Designing a minibinder for a bacterial host attachment protein

A glutamate stands on an exposed strand of our target, the host attachment protein of a Gammaproteobacteria bacterium, close to an arginine and a leucine on the neighbouring helix. A 65-residue minibinder is modelled across this site. Every structure and change in binding here comes from a computer model judging predicted interfaces, not from measurement.

Target: MSGYTIFVADTRHATVFELTQPGAPPRALETLENPFTARHDRDLGADAPGSVVMRTGRDGGGAGSRRTSFQARRSHKQHAVEQFARQLAERITLAARDNHGKGLVLVAAPRFLAEVRSHLPKSAQQHIVREVPRDLAGLPAAALQHRLAEALQPMND

Starting binder: SIRIRRIGEDEYLVAVRERGEREERIYRYRAYRLPYGVLVSRPIDPRLREPSREVRREVRRRILQ

Each candidate is made from, and compared with, the best design so far, called the parent.

1. What does I44V do to a binder loop residue that lies against target A28, L29 and E30 and forms a backbone hydrogen bond with L29? Predicted binding is weaker, and the parent stays. The model cannot place this candidate reliably. Valine is one carbon shorter, so it may cover this stretch of strand less well.

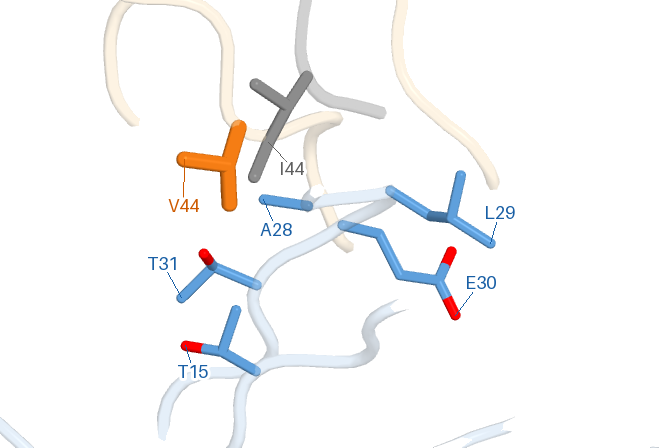
I44V beside target T15 and A28 to T31, with the old side chain gray, the new one orange and target residues blue. Here and below, any dashes link polar atoms that lie close in one sampled model; the discussion ignores those that don't recur across predictions.

2. How does L39I fare, where the leucine on the binder's fourth strand rests against target L32, Q87 and R91? It underperforms in silico and is dropped. No dependable pose emerges. Isoleucine is the same size but branches nearer the backbone, which suggests that shape matters between the target's strand and helix.

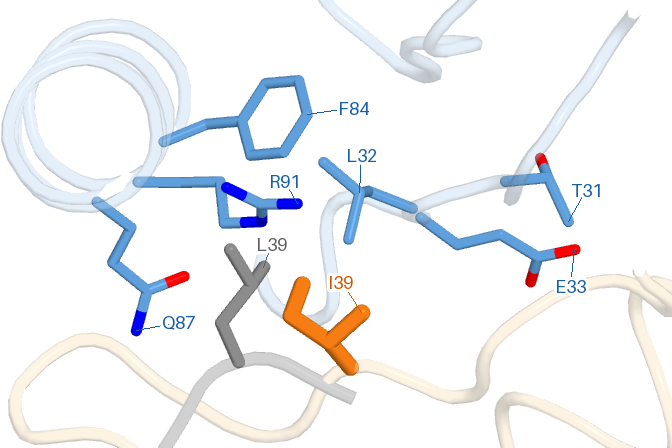
L39I laid onto the parent's pose, near target L32, F84, Q87 and R91.

3. What about R57A, at a binder helix residue that only grazes target H40? The candidate is a poorer predicted binder and is set aside. Its placement is uncertain, and so faint a contact does not explain the loss.

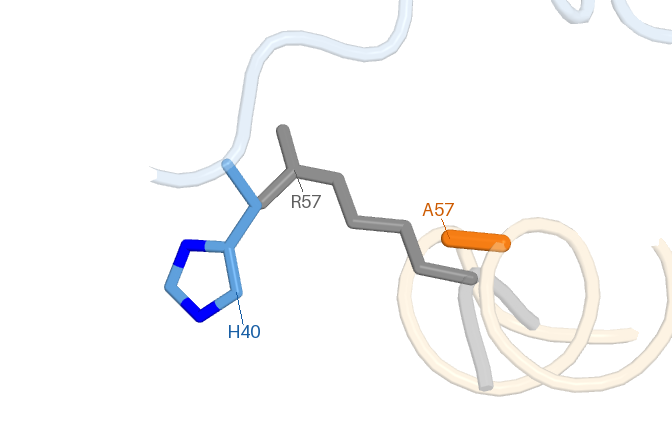
R57A laid onto the parent's pose, near target H40.

4. Can L39F put an aromatic ring where the binder's leucine meets target L32, Q87 and R91? The swap is predicted to be harmful, so leucine stays. Again the model settles on no clear arrangement. A broad, rigid ring may fit this space less well than leucine's forked tip.

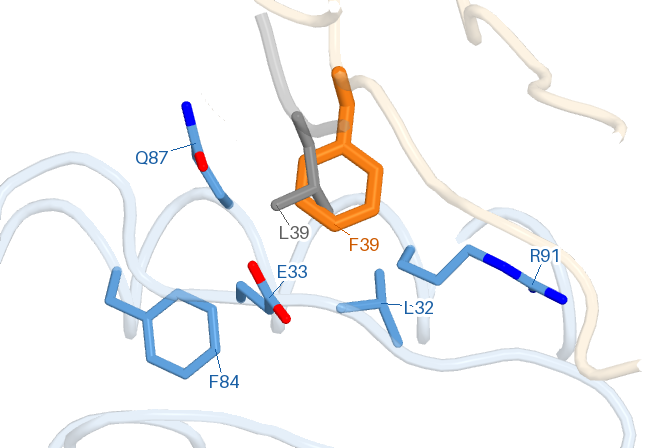
L39F with target L32, E33, F84, Q87 and R91.

5. What follows from Y36N, in the binder loop where tyrosine leans on target R86 and E90? Predicted binding is stronger, and this candidate becomes the parent. The asparagine hydrogen-bonds to target Q83, including its backbone. A small amide plausibly suits this polar helix face better than a bulky ring.

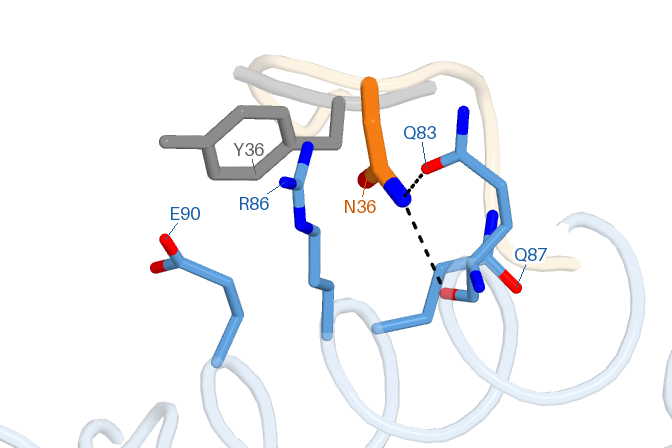
Y36N with target Q83, R86, Q87 and E90.

6. Next door, the binder's P35 sits against target E90, so what does P35R bring? The candidate is a far poorer predicted binder and is discarded. It has no trustworthy pose. Arginine could complement the glutamate's charge, but removing proline may loosen a loop that needs restraint.

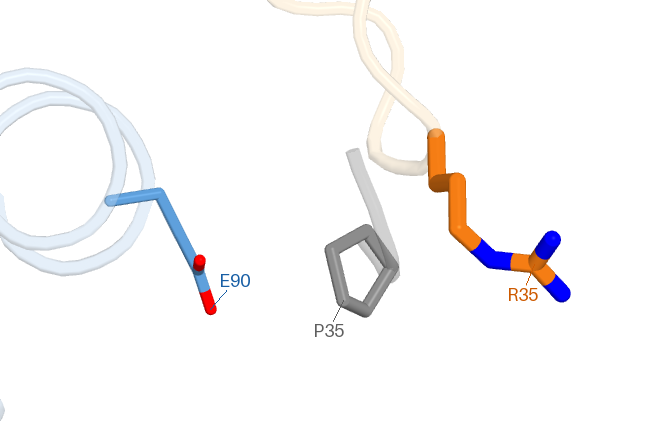
P35R laid onto the parent's pose, near target E90.

7. Does R49P matter, at a binder loop position with no lasting target contact? It outperforms the parent in silico and is carried forward. Proline makes no steady contact either, but the backbone of binder V38 gains a hydrogen bond to target Q87. Stiffening the loop might help indirectly, though the local contacts offer no explanation.

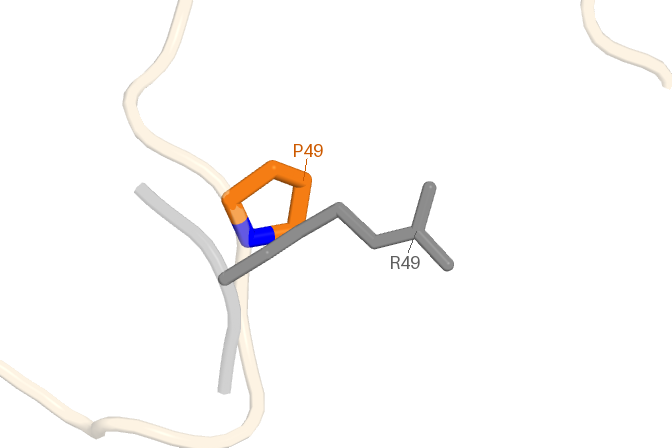
R49P, with no target residue close enough to draw.

8. What happens when R30V and I44M come together, replacing the binder arginine that forms a salt bridge with target E30 and the isoleucine lying along target A28 to E30? Predicted binding is much weaker, and both are dropped. The binder shifts, and neither new residue keeps a steady contact. Binder Y32 loses its hold on target E30 and R91, while binder V38 finds L32 and F84, and L39 pairs backbones with E33. These gains evidently do not compensate, but we cannot divide the blame between the swaps.

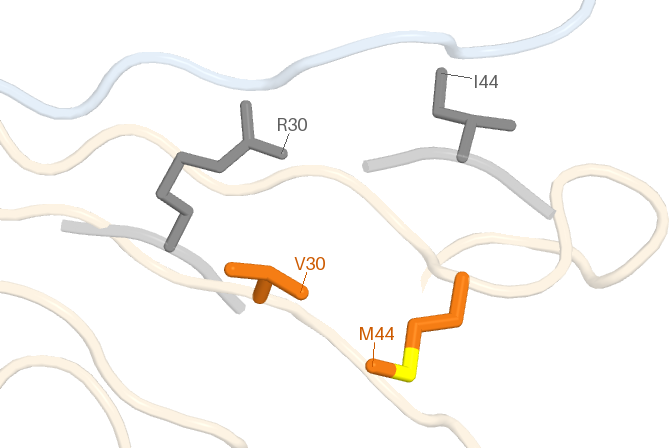
R30V and I44M, with the old binder laid onto the new pose and no target residue close enough to draw.

9. How about L39Y with R60S? The binder's leucine now touches target L32, F84 and Q87, while its R60 forms a salt bridge with target E33 and rests on target P35. The pair is far inferior by the computed score and is rejected. The model finds no convincing pose. Tyrosine may fit poorly, as phenylalanine seemed to, and serine cannot supply a salt bridge, so either could be responsible.

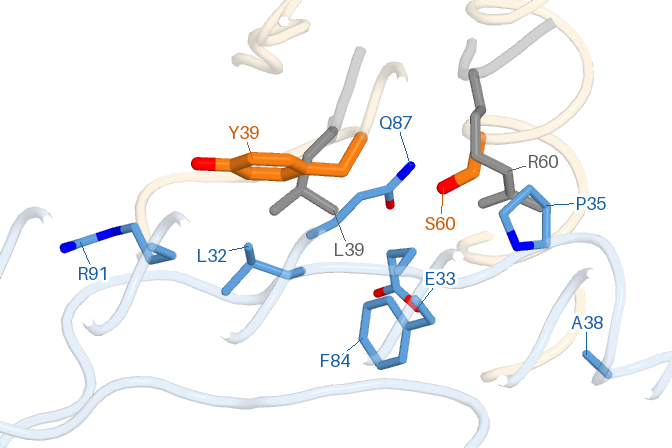
L39Y and R60S with target L32, E33, P35, A38, F84, Q87 and R91.

10. What does G37R do to a binder loop glycine that just brushes target Q87? It is predicted to be very harmful, and glycine stays. The candidate cannot be positioned with confidence. The loop may need glycine's backbone freedom, or lack room for a long side chain.

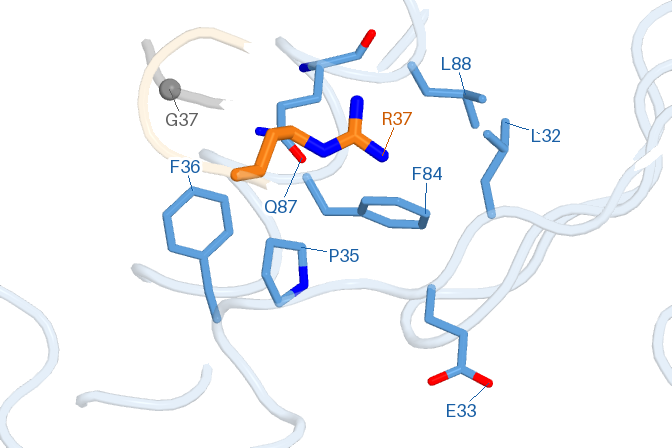
G37R laid onto the parent's pose, near target L32, F84, Q87 and L88.

11. How does P35R behave now that the parent carries P49, and its P35 only skims target E90? It underperforms badly in silico and is again dropped. The arginine finds no steady partner, and the binder moves. Binder N36 gains a hydrogen bond to target Q87 and V38 meets L32 and F84, but Y32 lets go of target E30 and R91. A loop without proline may hold the binder in place less well.

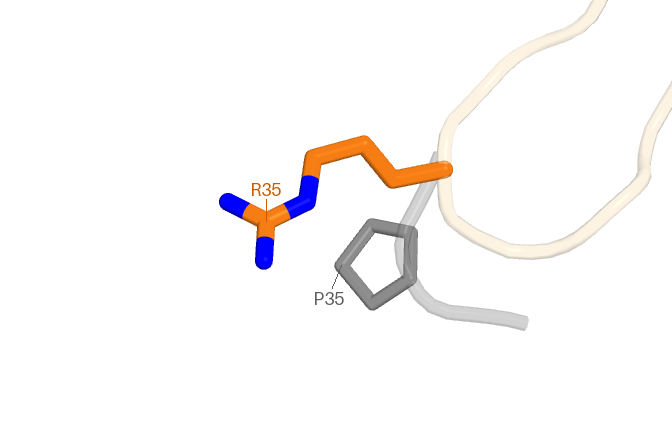
P35R, with the old binder laid onto the new pose and no target residue close enough to draw.

12. What comes of P43A, at a binder strand residue in glancing contact with target L29 and E30? The candidate is a better predicted binder and takes over as parent. Alanine touches them just as lightly, but binder Y32 now packs against target L94, L39 against R91 and S41 against L32. Binder N36 loses its bonds to Q83, so those appear dispensable. Proline often distorts strands, and removing it may let this one settle closer.

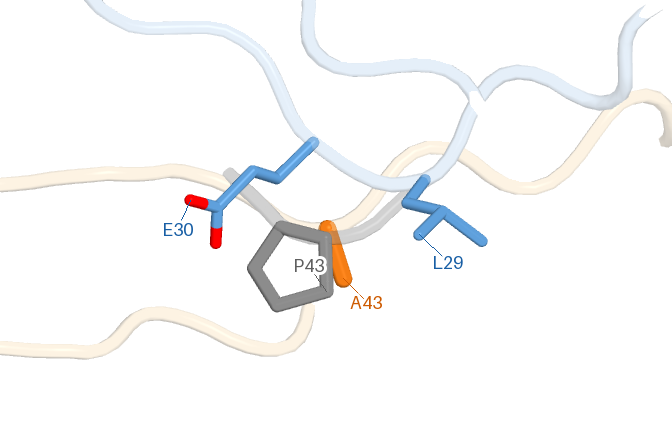
P43A beside target L29 and E30.

13. What changes with R42Y, where the binder's arginine lies against target T31 and pairs backbones with it? Predicted binding is weaker, so arginine is retained. Tyrosine keeps both interactions, but binder I44 loses touch with T31. The ring may disturb nearby packing, or a positive charge may better suit a strand carrying E30 and E33.

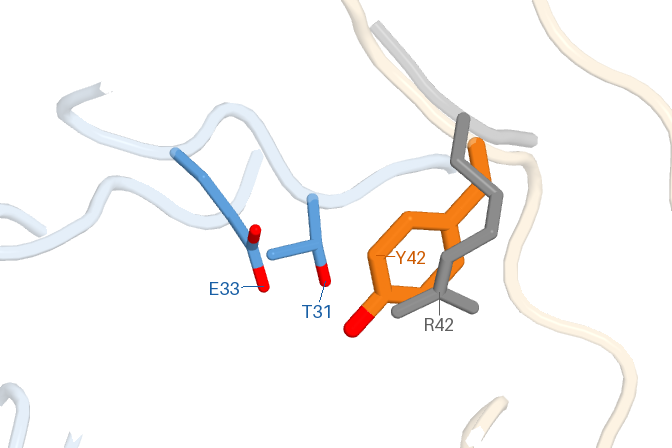
R42Y beside target T31 and E33.

14. And what of P35R together with V38P, when the binder's P35 rests on target E90 and its V38 only lightly meets Q87? The pair is superior by the computed score, and both swaps are kept. R35 and P38 form backbone hydrogen bonds with target E90 and Q87, respectively. Binder N36 gains backbone bonds to both and packs against R86, although L39 leaves R91. Since P35R alone fared badly, the new proline probably supplies the restraint that the old one provided.

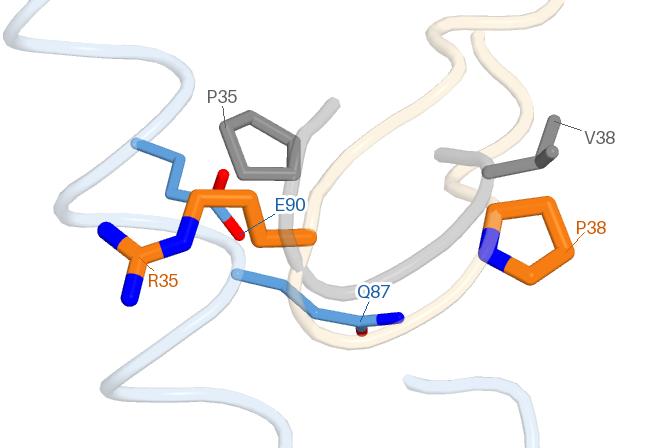
P35R and V38P with target Q87 and E90.

15. What if P38V returns valine to the binder position whose backbone now bonds to target Q87? Predicted binding is far weaker, and proline stays. No reliable pose remains. This isolates P38 as important when R35 is present, probably for shaping the loop, but does not show what V38P would do alone.

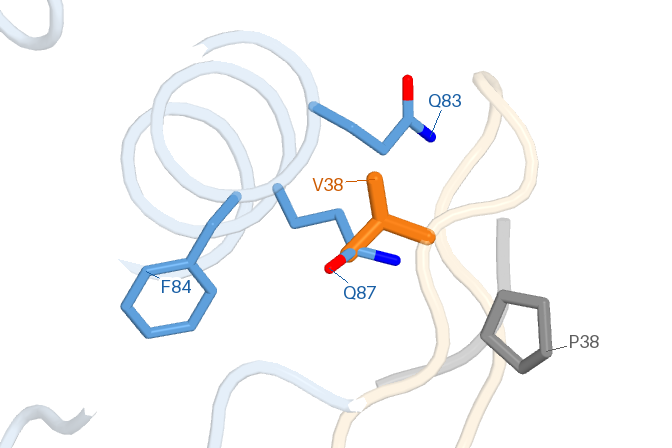
P38V laid onto the parent's pose, near target Q83, F84 and Q87.

16. How does G37L fare, with the binder's glycine now making a backbone hydrogen bond to target Q87? It is a poorer predicted binder, and the parent stands. Leucine packs against target R86 and Q87, but binder R35 loses its backbone bond to E90, and N36 loses its packing on R86 and its backbone bond to Q87. As with arginine here, a side chain seems to upset the loop's fit.

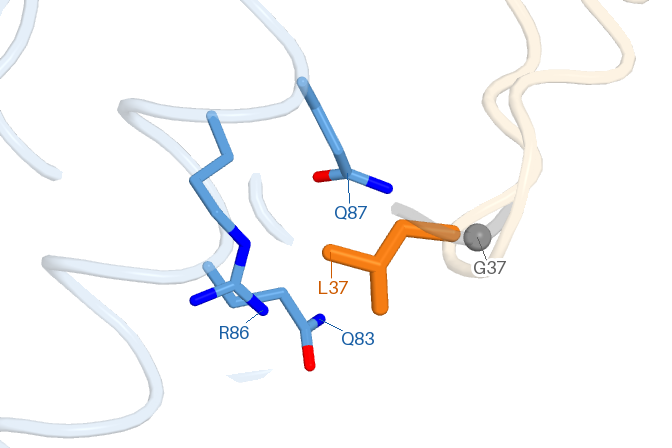
G37L with target Q83, R86 and Q87.

The best design overall is candidate 14, carrying P35R, Y36N, V38P, P43A and R49P. It is a far better predicted binder than the start, and its modelled interface is confident.

Final binder: SIRIRRIGEDEYLVAVRERGEREERIYRYRAYRLRNGPLVSRAIDPRLPEPSREVRREVRRRILQ

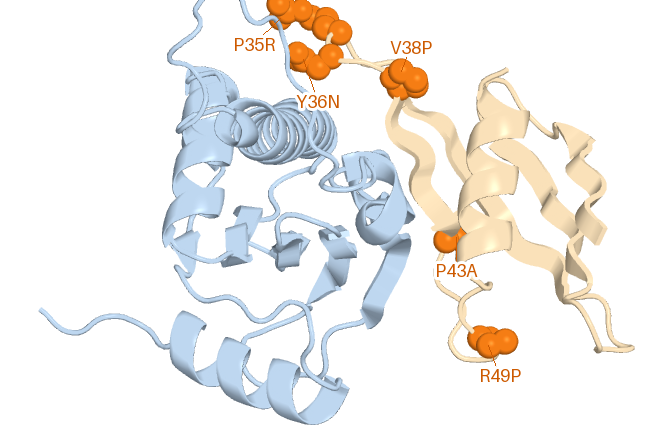
The final complex, with the target pale blue, the binder pale orange and side chains that differ from the start as orange spheres.

So what does this target want? Along its exposed strand, the predictions favor backbone pairing from binder R42 to T31 and from I44 to L29, with arginine preferred to tyrosine at 42, isoleucine to valine at 44, and alanine to proline between them. Between strand and helix they favor leucine at 39, against target L32, F84 and Q87. Against the polar helix face of R86, Q87 and E90, they favor a loop offering hydrogen bonds, with a small amide at 36, glycine at 37, and proline at 38 accompanying arginine at 35. Away from the interface, they favor proline at 49.

The final model also has binder Y32 bonded to target E30 and R91 and packed on L94, S41 bonded to E30, and R53 and R56 forming salt bridges with target D41 and E33, though these binder positions were never varied. The predictions argue against isoleucine or rings at 39, bulk at 37, alanine at 57, and leaving positions 35 to 38 without a proline.